# Substitutions in a minibinder against an HTH iclR-type domain-containing protein

The starting design is a 70-residue helical minibinder that rests its first and third helices against the target, an HTH iclR-type domain-containing protein.

Target sequence: MNASLSSDVAAPIIRALLDFRTLWTTHDLVTTSGVTAPSVRRVIGQLEREDLVERKAPGVFAVPSWLALLHRWNQDFAFSRNPWLTYWRSRHDLQTLLDRIPGTSVRHAVSGTAAAQRWAPDTPAGPTVIYTPDARSAATLWELVPSRSKTIVLAQPPTELPYTRTRKLESGLRLAAPTQVLSDLLTGAAKSPSAAEPLTHWMLQHELEWRY

Starting binder: SEFDREQDAFEEELEQIGRRGDMAAYERLKRRFEAFARRYGGRSRRYAFWIRDFRRQVRFARRWLRALAQ

Here is the predicted structure of the unmutated complex.
């Protein structure tokens, strides 16, 4: 019987386990996640009981399937847990919007289908998600207008995790990490199973390119 | 609590023993752990759960240490 994991403690640990393909020590997880050693051991113990983490030596762990762990992440930490979503449309086309964002110097991480297309170009079009700390201020600078459509979703995340391990494009635009993008496509307001499939395929075939 | 502090200490020590490859320290830890388990194992289900879980870790560590000695 699987127990629910605390979001404040487990989320950064699981995100570290997802974002890096490596053998983990307890100490490395403490350093990377910022969570104490007793808490790390408690979370790892639960994941081990669920066969999501494998003990390789005393205090040394590996993740046998990142995809299985991502689905576990989605059960407890999915996009739907973000309480601050607002919906917009752009006065300009999507590429013009994305080209403008870096020049505004606003903290951001782009997710949804726009981010997925960077790795999986055949991704069907769909909602664009942009994580940013202050959605109203960002919307003004980005020339967005309120809309009931879900064309553009601005998300004010309750944690720093959407900004963790972003990929910076030459333009200066930041894309959320592939882990975050796939989770967002599988859950919440940006859910798009048809878009998630090509990204999943790319992530399976290119694991060393995104789990570094 | 005293149990929580001892739990944390046992877990940390076992990891250090595995890192060092120290079978003699392992044997001392195992004896101390089994004495601790006898004192606390009947007091609550939470204690019993961790004791069972840590006993599995102790057995795994022995297999690991034996593999290092080959």
């Amino acid at each position: 019987m699987n127990a629910s994991l605390s979001s404040d403690v487990a989320a950064p640990i699981i995100r570290a386990l997802l974002d890096f393909r490596t053998l983990w020590t307890t100490h490395d997880l403490v350093t990377t996640s910022g969570v104490t050693a007793p808490s790390v051991r408690r979370v790892i113990g639960q994941l081990e009981r669920e066969d999501l983490v494998e003990r390789k030596a005393p205090g040394v762990f590996a993740v046998p399937s990142w995809l299985a762990l991502l689905h576990r992440w989605n059960q407890d930490f999915a996009f739907s847990r973000n309480p601050w979503l607002t919906y917009w449309r752009s006065r300009h086309d999507l590429q013009t919007l994305l080209d403008r964002i870096p020049g505004t110097s606003v903290r951001h991480a782009v997710s949804g289908t726009a981010a997925a297309q960077r790795w999986a170009p055949d991704t069907p079009a769909g909602p664009t998600v942009i994580y940013t700390p202050d959605a109203r201020s960002a919307a003004t600078l980005w020339e967005l207008v309120p809309s009931r459509s879900k064309t553009i979703v601005l998300a004010q995340p309750p944690t720093e995790l959407p900004y963790t391990r972003t990929r910076k494009l030459e333009s200066g635009l930041r894309l959320a990490a592939p882990t975050q993008v796939l989770s967002d496509l599988l859950t919440g307001a940006a859910k798009s199973p048809s878009a998630a499939e090509p990204l999943t395929h790319w992530m399976l075939q290119h694991e060393l390119e995104w789990r570094y | 609590s005293e149990f929580d502090r001892e739990q944390d200490a046992f877990e940390e020590e076992l990891e250090q023993i595995g890192r060092r490859g120290d079978m003699a320290a392992y044997e001392r830890l195992k004896r101390r752990f089994e004495a601790f388990a006898r004192r606390y194992g009947g007091r609550s289900r939470r204690y019993a759960f961790w004791i069972r879980d840590f006993r599995r870790q102790v057995r795994f560590a022995r297999r690991w240490l034996r593999a290092l000695a080959q």

On binder helix 1, Asp8 lies against target Pro38, while Glu11, Glu12 and Glu15 gather around target Arg41. On helix 3, Phe49 and Asp53 meet target Arg49, and Gln57, Phe60 and Trp64 cover the target's strand and loop from Arg55 to Pro58.

All structures and binding effects here are computed predictions, with no experiment behind them. Each mutant is built on and compared with the current lead, the best design up to that point.

## 1. Position 8

The first mutant has threonine in place of binder Asp8, which packs against target Pro38. It comes out behind in the prediction. Threonine only grazes the proline, and binder Glu12 loses its salt bridge to target Arg41, suggesting a slightly disturbed fit along helix 1.

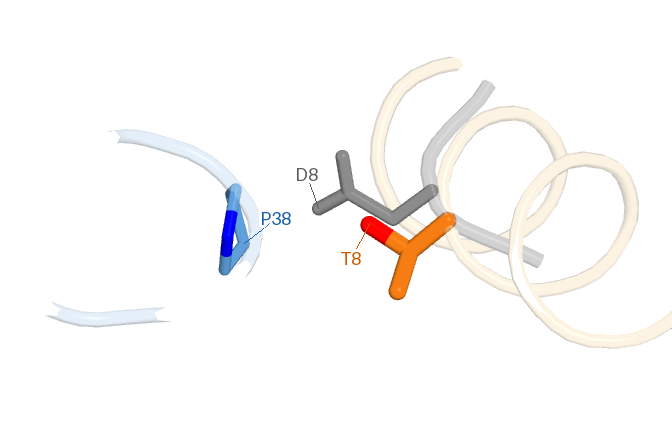
Threonine in place of Asp8 near target Pro38, with the old side chain gray, the new one orange and target residues blue. Only one of the repeated predictions is pictured each time, with dashes for its possible hydrogen bonds; only those that persist from model to model count as bonds in the text.

## 2. Positions 15 and 59

Alanines stand in place of binder Glu15 and Arg59. The glutamate hydrogen-bonds to target Thr26, forms a salt bridge with Arg41 and touches Gly59; the arginine has no lasting contact. Predicted binding is much weaker, and no reliable complex emerges. Losing the glutamate's polar contacts is a plausible cause, although the two substitutions cannot be separated.

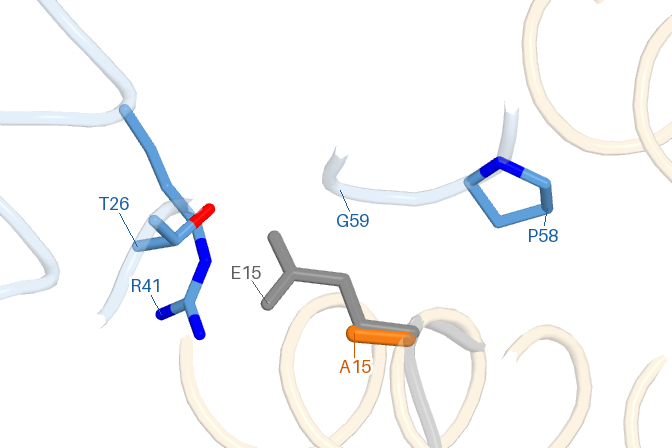
Alanine in place of Glu15, overlaid on the lead's pose, with target Thr26 and Arg41.

## 3. Positions 15 and 61

This mutant has histidine in place of binder Glu15, the partner of target Thr26 and Arg41, and asparagine in place of Ala61, which brushes target Pro58. It is far inferior by the score, and its placement is uncertain. Histidine lacks the negative charge that suits arginine, but the larger asparagine may share the blame.

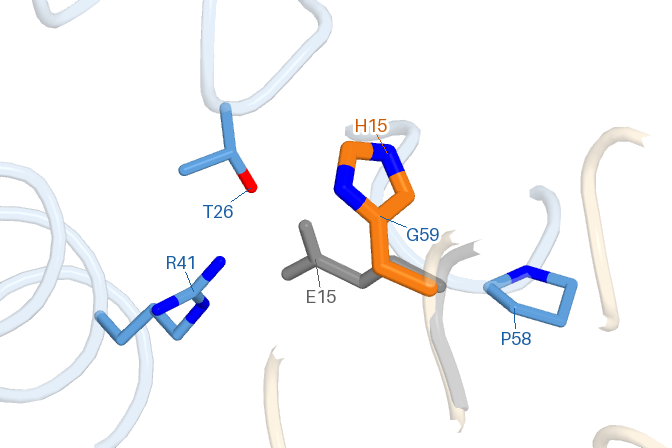
Histidine in place of Glu15, overlaid on the lead's pose, with target Thr26 and Arg41.

## 4. Positions 11 and 14

Aspartate goes in place of binder Glu11, which packs against target Arg41, and phenylalanine in place of Leu14, which just reaches target Pro58. The predicted effect is strongly negative, leaving no dependable binding geometry. The shorter acid may fall short of its partner, or the ring may crowd the interface.

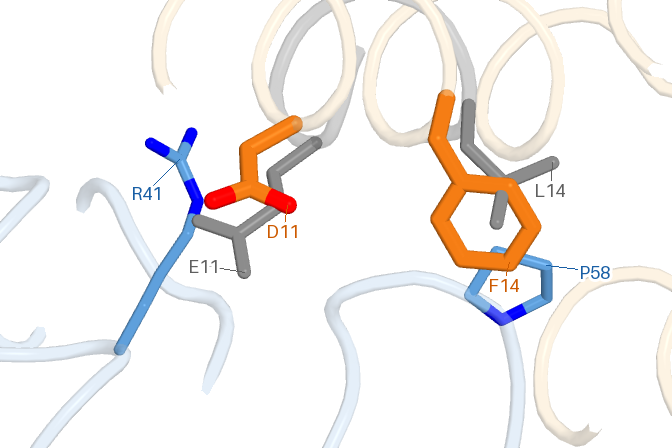
Aspartate in place of Glu11 and phenylalanine in place of Leu14, overlaid on the lead's pose, with target Arg41 and Pro58.

## 5. Position 11

Here arginine stands in place of binder Glu11, beside target Arg41. The mutant comes out far behind in the prediction and cannot be placed with confidence. Repulsion between the two arginines is the likely reason.

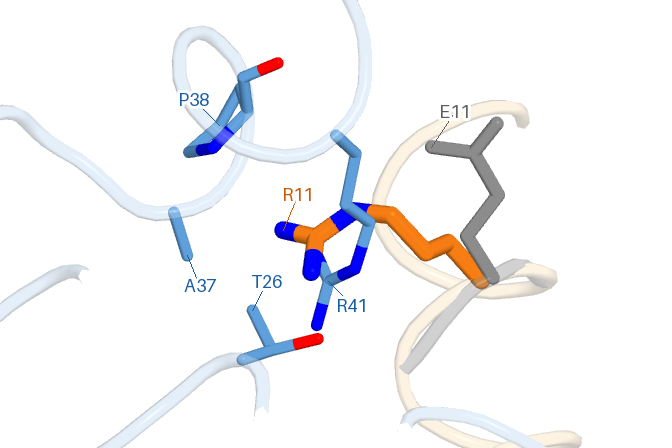
Arginine in place of Glu11, overlaid on the lead's pose, with target Thr26, Pro38 and Arg41.

## 6. Position 64

Tyrosine goes in place of binder Trp64, which rests on target Ala57 and Pro58. Predicted binding is stronger, and this mutant becomes the current lead. Tyrosine touches the same residues, so the contacts do not explain the gain. Aromatic rings pack well on proline, and the smaller one may simply fit better.

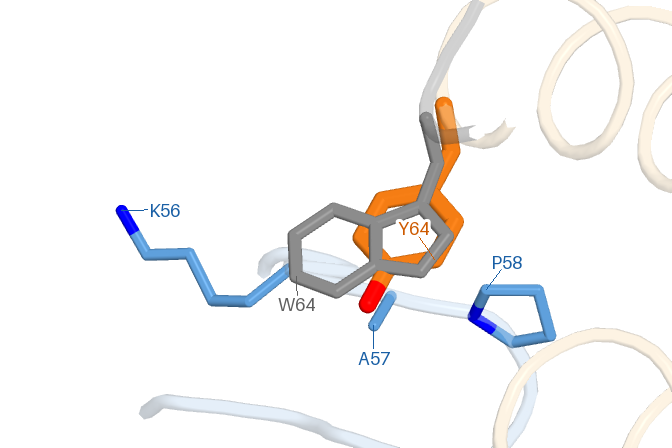
Tyrosine in place of Trp64, with target Lys56, Ala57 and Pro58.

## 7. Position 50

This mutant has aspartate in place of binder Trp50, which makes no consistent contact with the target. It is about level by the score and is not kept.

Asp50 forms a salt bridge with target Arg42, and helix 1 changes partners. Binder Asp4 takes over target Pro38 from Asp8, while Gln7 packs against target Arg41 and Asp8 forms a salt bridge with it. Binder Glu15 loses its bonds to target Thr26 and Arg41. These gains and losses appear to cancel.

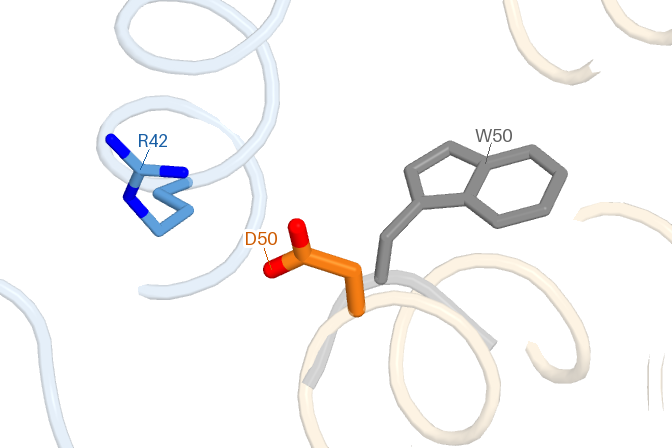
Aspartate in place of Trp50 near target Arg42, with the earlier binder overlaid on the new pose.

## 8. Position 15

Tyrosine stands in place of binder Glu15, which in the current lead still bonds to target Thr26 and Arg41. The predicted effect is strongly negative, with no trustworthy pose. This single substitution shows that the position matters. Alanine, histidine and tyrosine all lack a carboxylate, which probably anchors this arrangement.

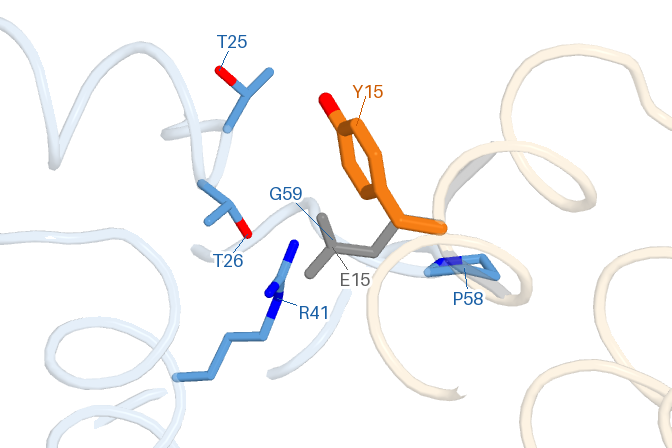
Tyrosine in place of Glu15, overlaid on the lead's pose, with target Thr25, Thr26 and Arg41.

## 9. Positions 8 and 49

Serine goes in place of binder Asp8, against target Pro38, and glutamine in place of binder Phe49, against target Arg49. Predicted binding is essentially unchanged, so the current lead stays. Serine skims target Pro38 and Arg41, and glutamine hardly meets target Arg49. Either the original packing contributes little here or the two effects offset each other.

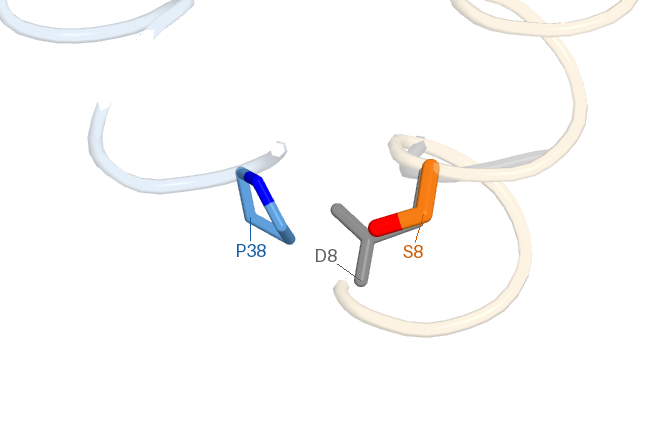
Serine in place of Asp8, with target Pro38.

## 10. Positions 11 and 64

The substitutions are aspartate in place of binder Glu11, next to target Arg41, and glycine in place of Tyr64, which covers target Ala57 and Pro58. The mutant is far inferior by the score and has no well-defined pose. Glycine removes the ring and tends to loosen helices. However, Asp11 also appears in mutant 4, so either substitution could be responsible.

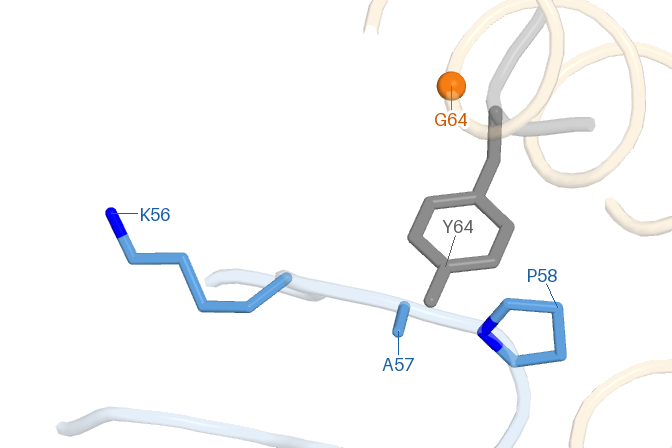
Glycine in place of Tyr64, overlaid on the lead's pose, with target Ala57 and Pro58.

## 11. Position 12

Lysine stands in place of binder Glu12, which in the current lead makes only slight contact with target Arg41. Predicted binding is much weaker, and the complex is no longer reliably modelled. Charge acts beyond direct contact, so a positive side chain near Arg41 may be costly even at the interface's edge.

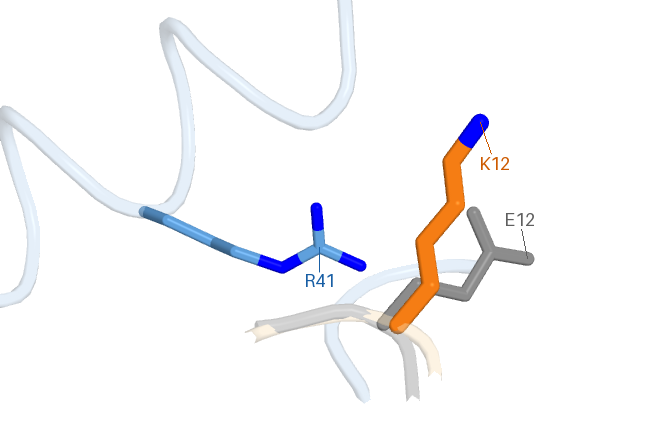
Lysine in place of Glu12, overlaid on the lead's pose, with target Arg41.

## 12. Positions 49 and 50

This mutant has glutamine in place of binder Phe49, which packs against target Arg49, and aspartate in place of Trp50, which has no regular partner. It comes out ahead in the prediction and becomes the current lead.

The new residues touch the target only lightly, Gln49 at Arg49 and Asp50 at Arg42. Helix 1 shifts its contacts much as in mutant 7: binder Asp4 takes over target Pro38, Asp8 pairs with target Arg41, and Glu15 gives up its bonds to target Thr26 and Arg41. This time, binder Glu11 picks up the hydrogen bond to Thr26. Neither substitution brought a gain in its earlier setting, so the benefit probably depends on having both.

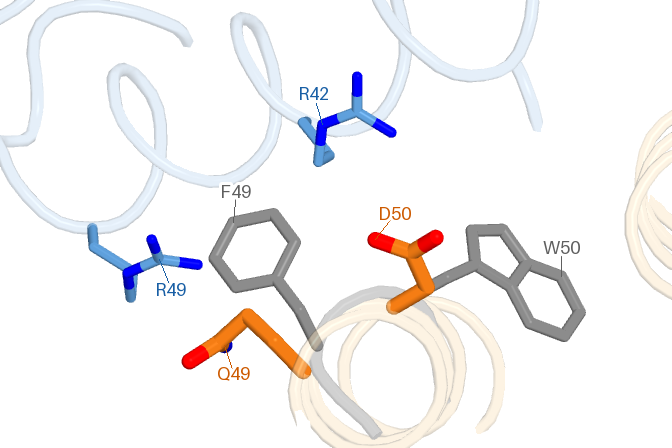
Glutamine in place of Phe49 and aspartate in place of Trp50 near target Arg42 and Arg49, with the earlier binder overlaid on the new pose.

## 13. Position 14

Glutamate goes in place of binder Leu14, which lightly touches target Pro58. The predicted effect is strongly negative, and no convincing pose remains. So small a contact hardly explains this. Leucine may support the binder's own packing, which both a charge and the bulkier ring of mutant 4 could upset.

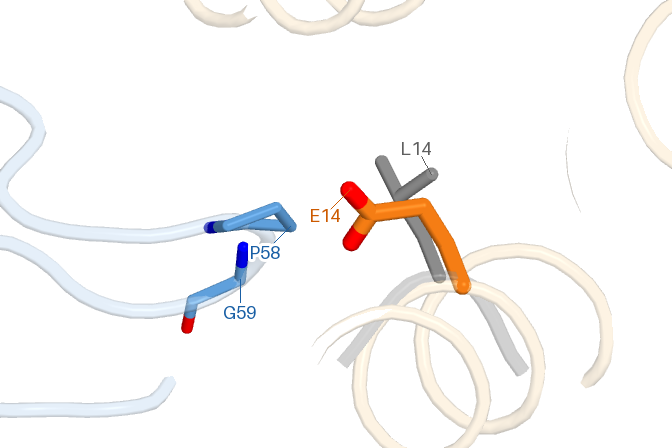
Glutamate in place of Leu14, overlaid on the lead's pose, with target Pro58 and Gly59.

## 14. Position 7

Leucine stands in place of binder Gln7, which now lies against target Arg41. The mutant is superior by the score and becomes the current lead. Leucine keeps the same partner. It may pack better along the nonpolar stem of the arginine, and it also favors helix formation.

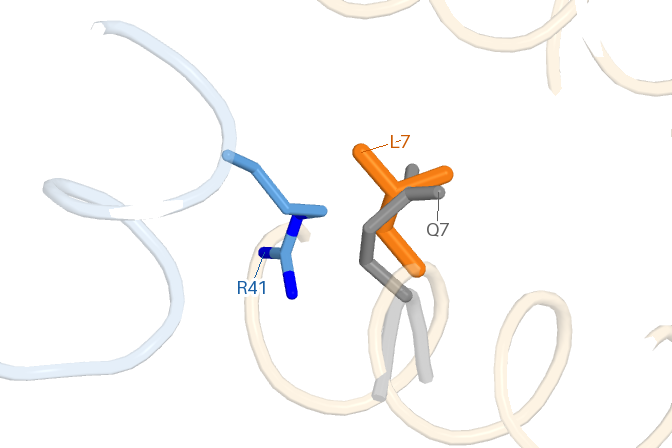
Leucine in place of Gln7, with target Arg41.

## 15. Position 49

Arginine goes in place of binder Gln49, which grazes target Met1 and Arg49. Predicted binding is weaker, so glutamine stays. The new arginine packs against target Arg42, bringing like charges together. Binder Asp50 loses the salt bridge it makes to Arg42 in the current lead, and Asp53 loses contact with target Gly45. The added positive charge probably disrupts this patch.

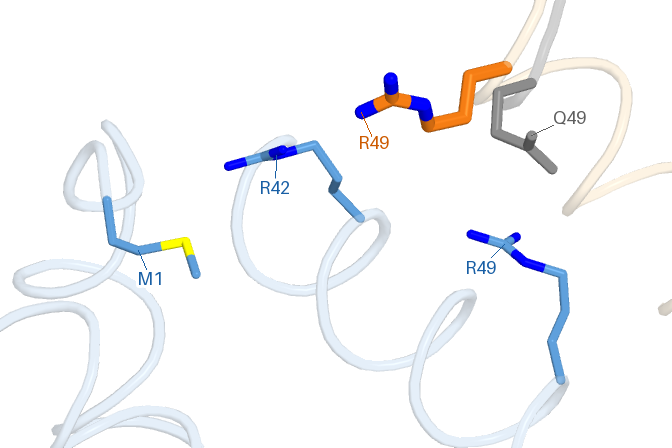
Arginine in place of Gln49, with target Met1, Arg42 and Arg49.

## 16. Position 64

Phenylalanine stands in place of binder Tyr64, over target Ala57 and Pro58. The predicted effect is neutral, and tyrosine is retained. Phenylalanine packs against the same residues, suggesting that the hydroxyl adds little.

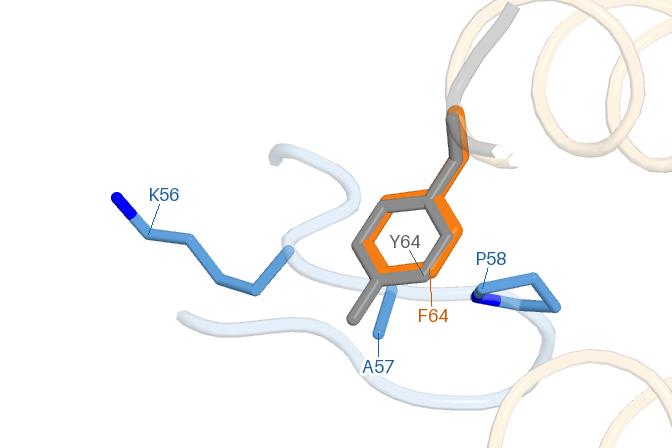
Phenylalanine in place of Tyr64, with target Lys56, Ala57 and Pro58.

## The resulting design

The best design is mutant 14, with leucine in place of Gln7, glutamine in place of Phe49, aspartate in place of Trp50 and tyrosine in place of Trp64. It is far superior to the starting design by the score, and its interface is modelled with confidence.

Final binder: SEFDRELDAFEEELEQIGRRGDMAAYERLKRRFEAFARRYGGRSRRYAQDIRDFRRQVRFARRYLRALAQ

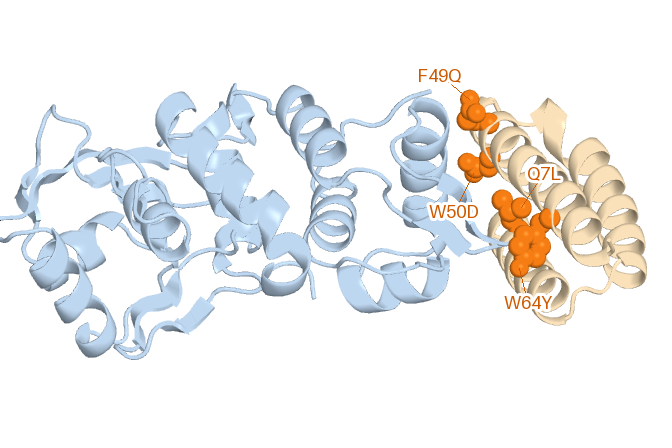
The final complex, with the target pale blue, the binder pale orange and side chains that differ from the start as orange spheres.

## What the target wants from a binder

The predictions favor acidic side chains facing the target's helical arginines. Binder Asp8 and Glu11 pair with target Arg41, Asp50 with Arg42, and Asp53 with Arg49. Binder Glu11 also hydrogen-bonds to target Thr26, while Asp4 rests on target Pro38 and Leu7 adds nonpolar packing against Arg41. A neutral glutamine at binder position 49 is favored together with Asp50.

The target's strand and loop suit aromatic rings. Binder Phe60 covers target Arg55 to Ala57, supported by a hydrogen bond from Gln57 to Arg55. Over target Ala57 and Pro58, tyrosine at binder position 64 is preferred to tryptophan, and phenylalanine does about as well as tyrosine.

The predictions disfavor positive charge at binder positions 11, 12 and 49, although binder Arg46 and Arg56 remain near target arginines and were never varied. They also favor keeping binder Leu14 and Glu15, with the caveat that Glu15 was tested only before it traded its polar bonds for packing on target Thr25.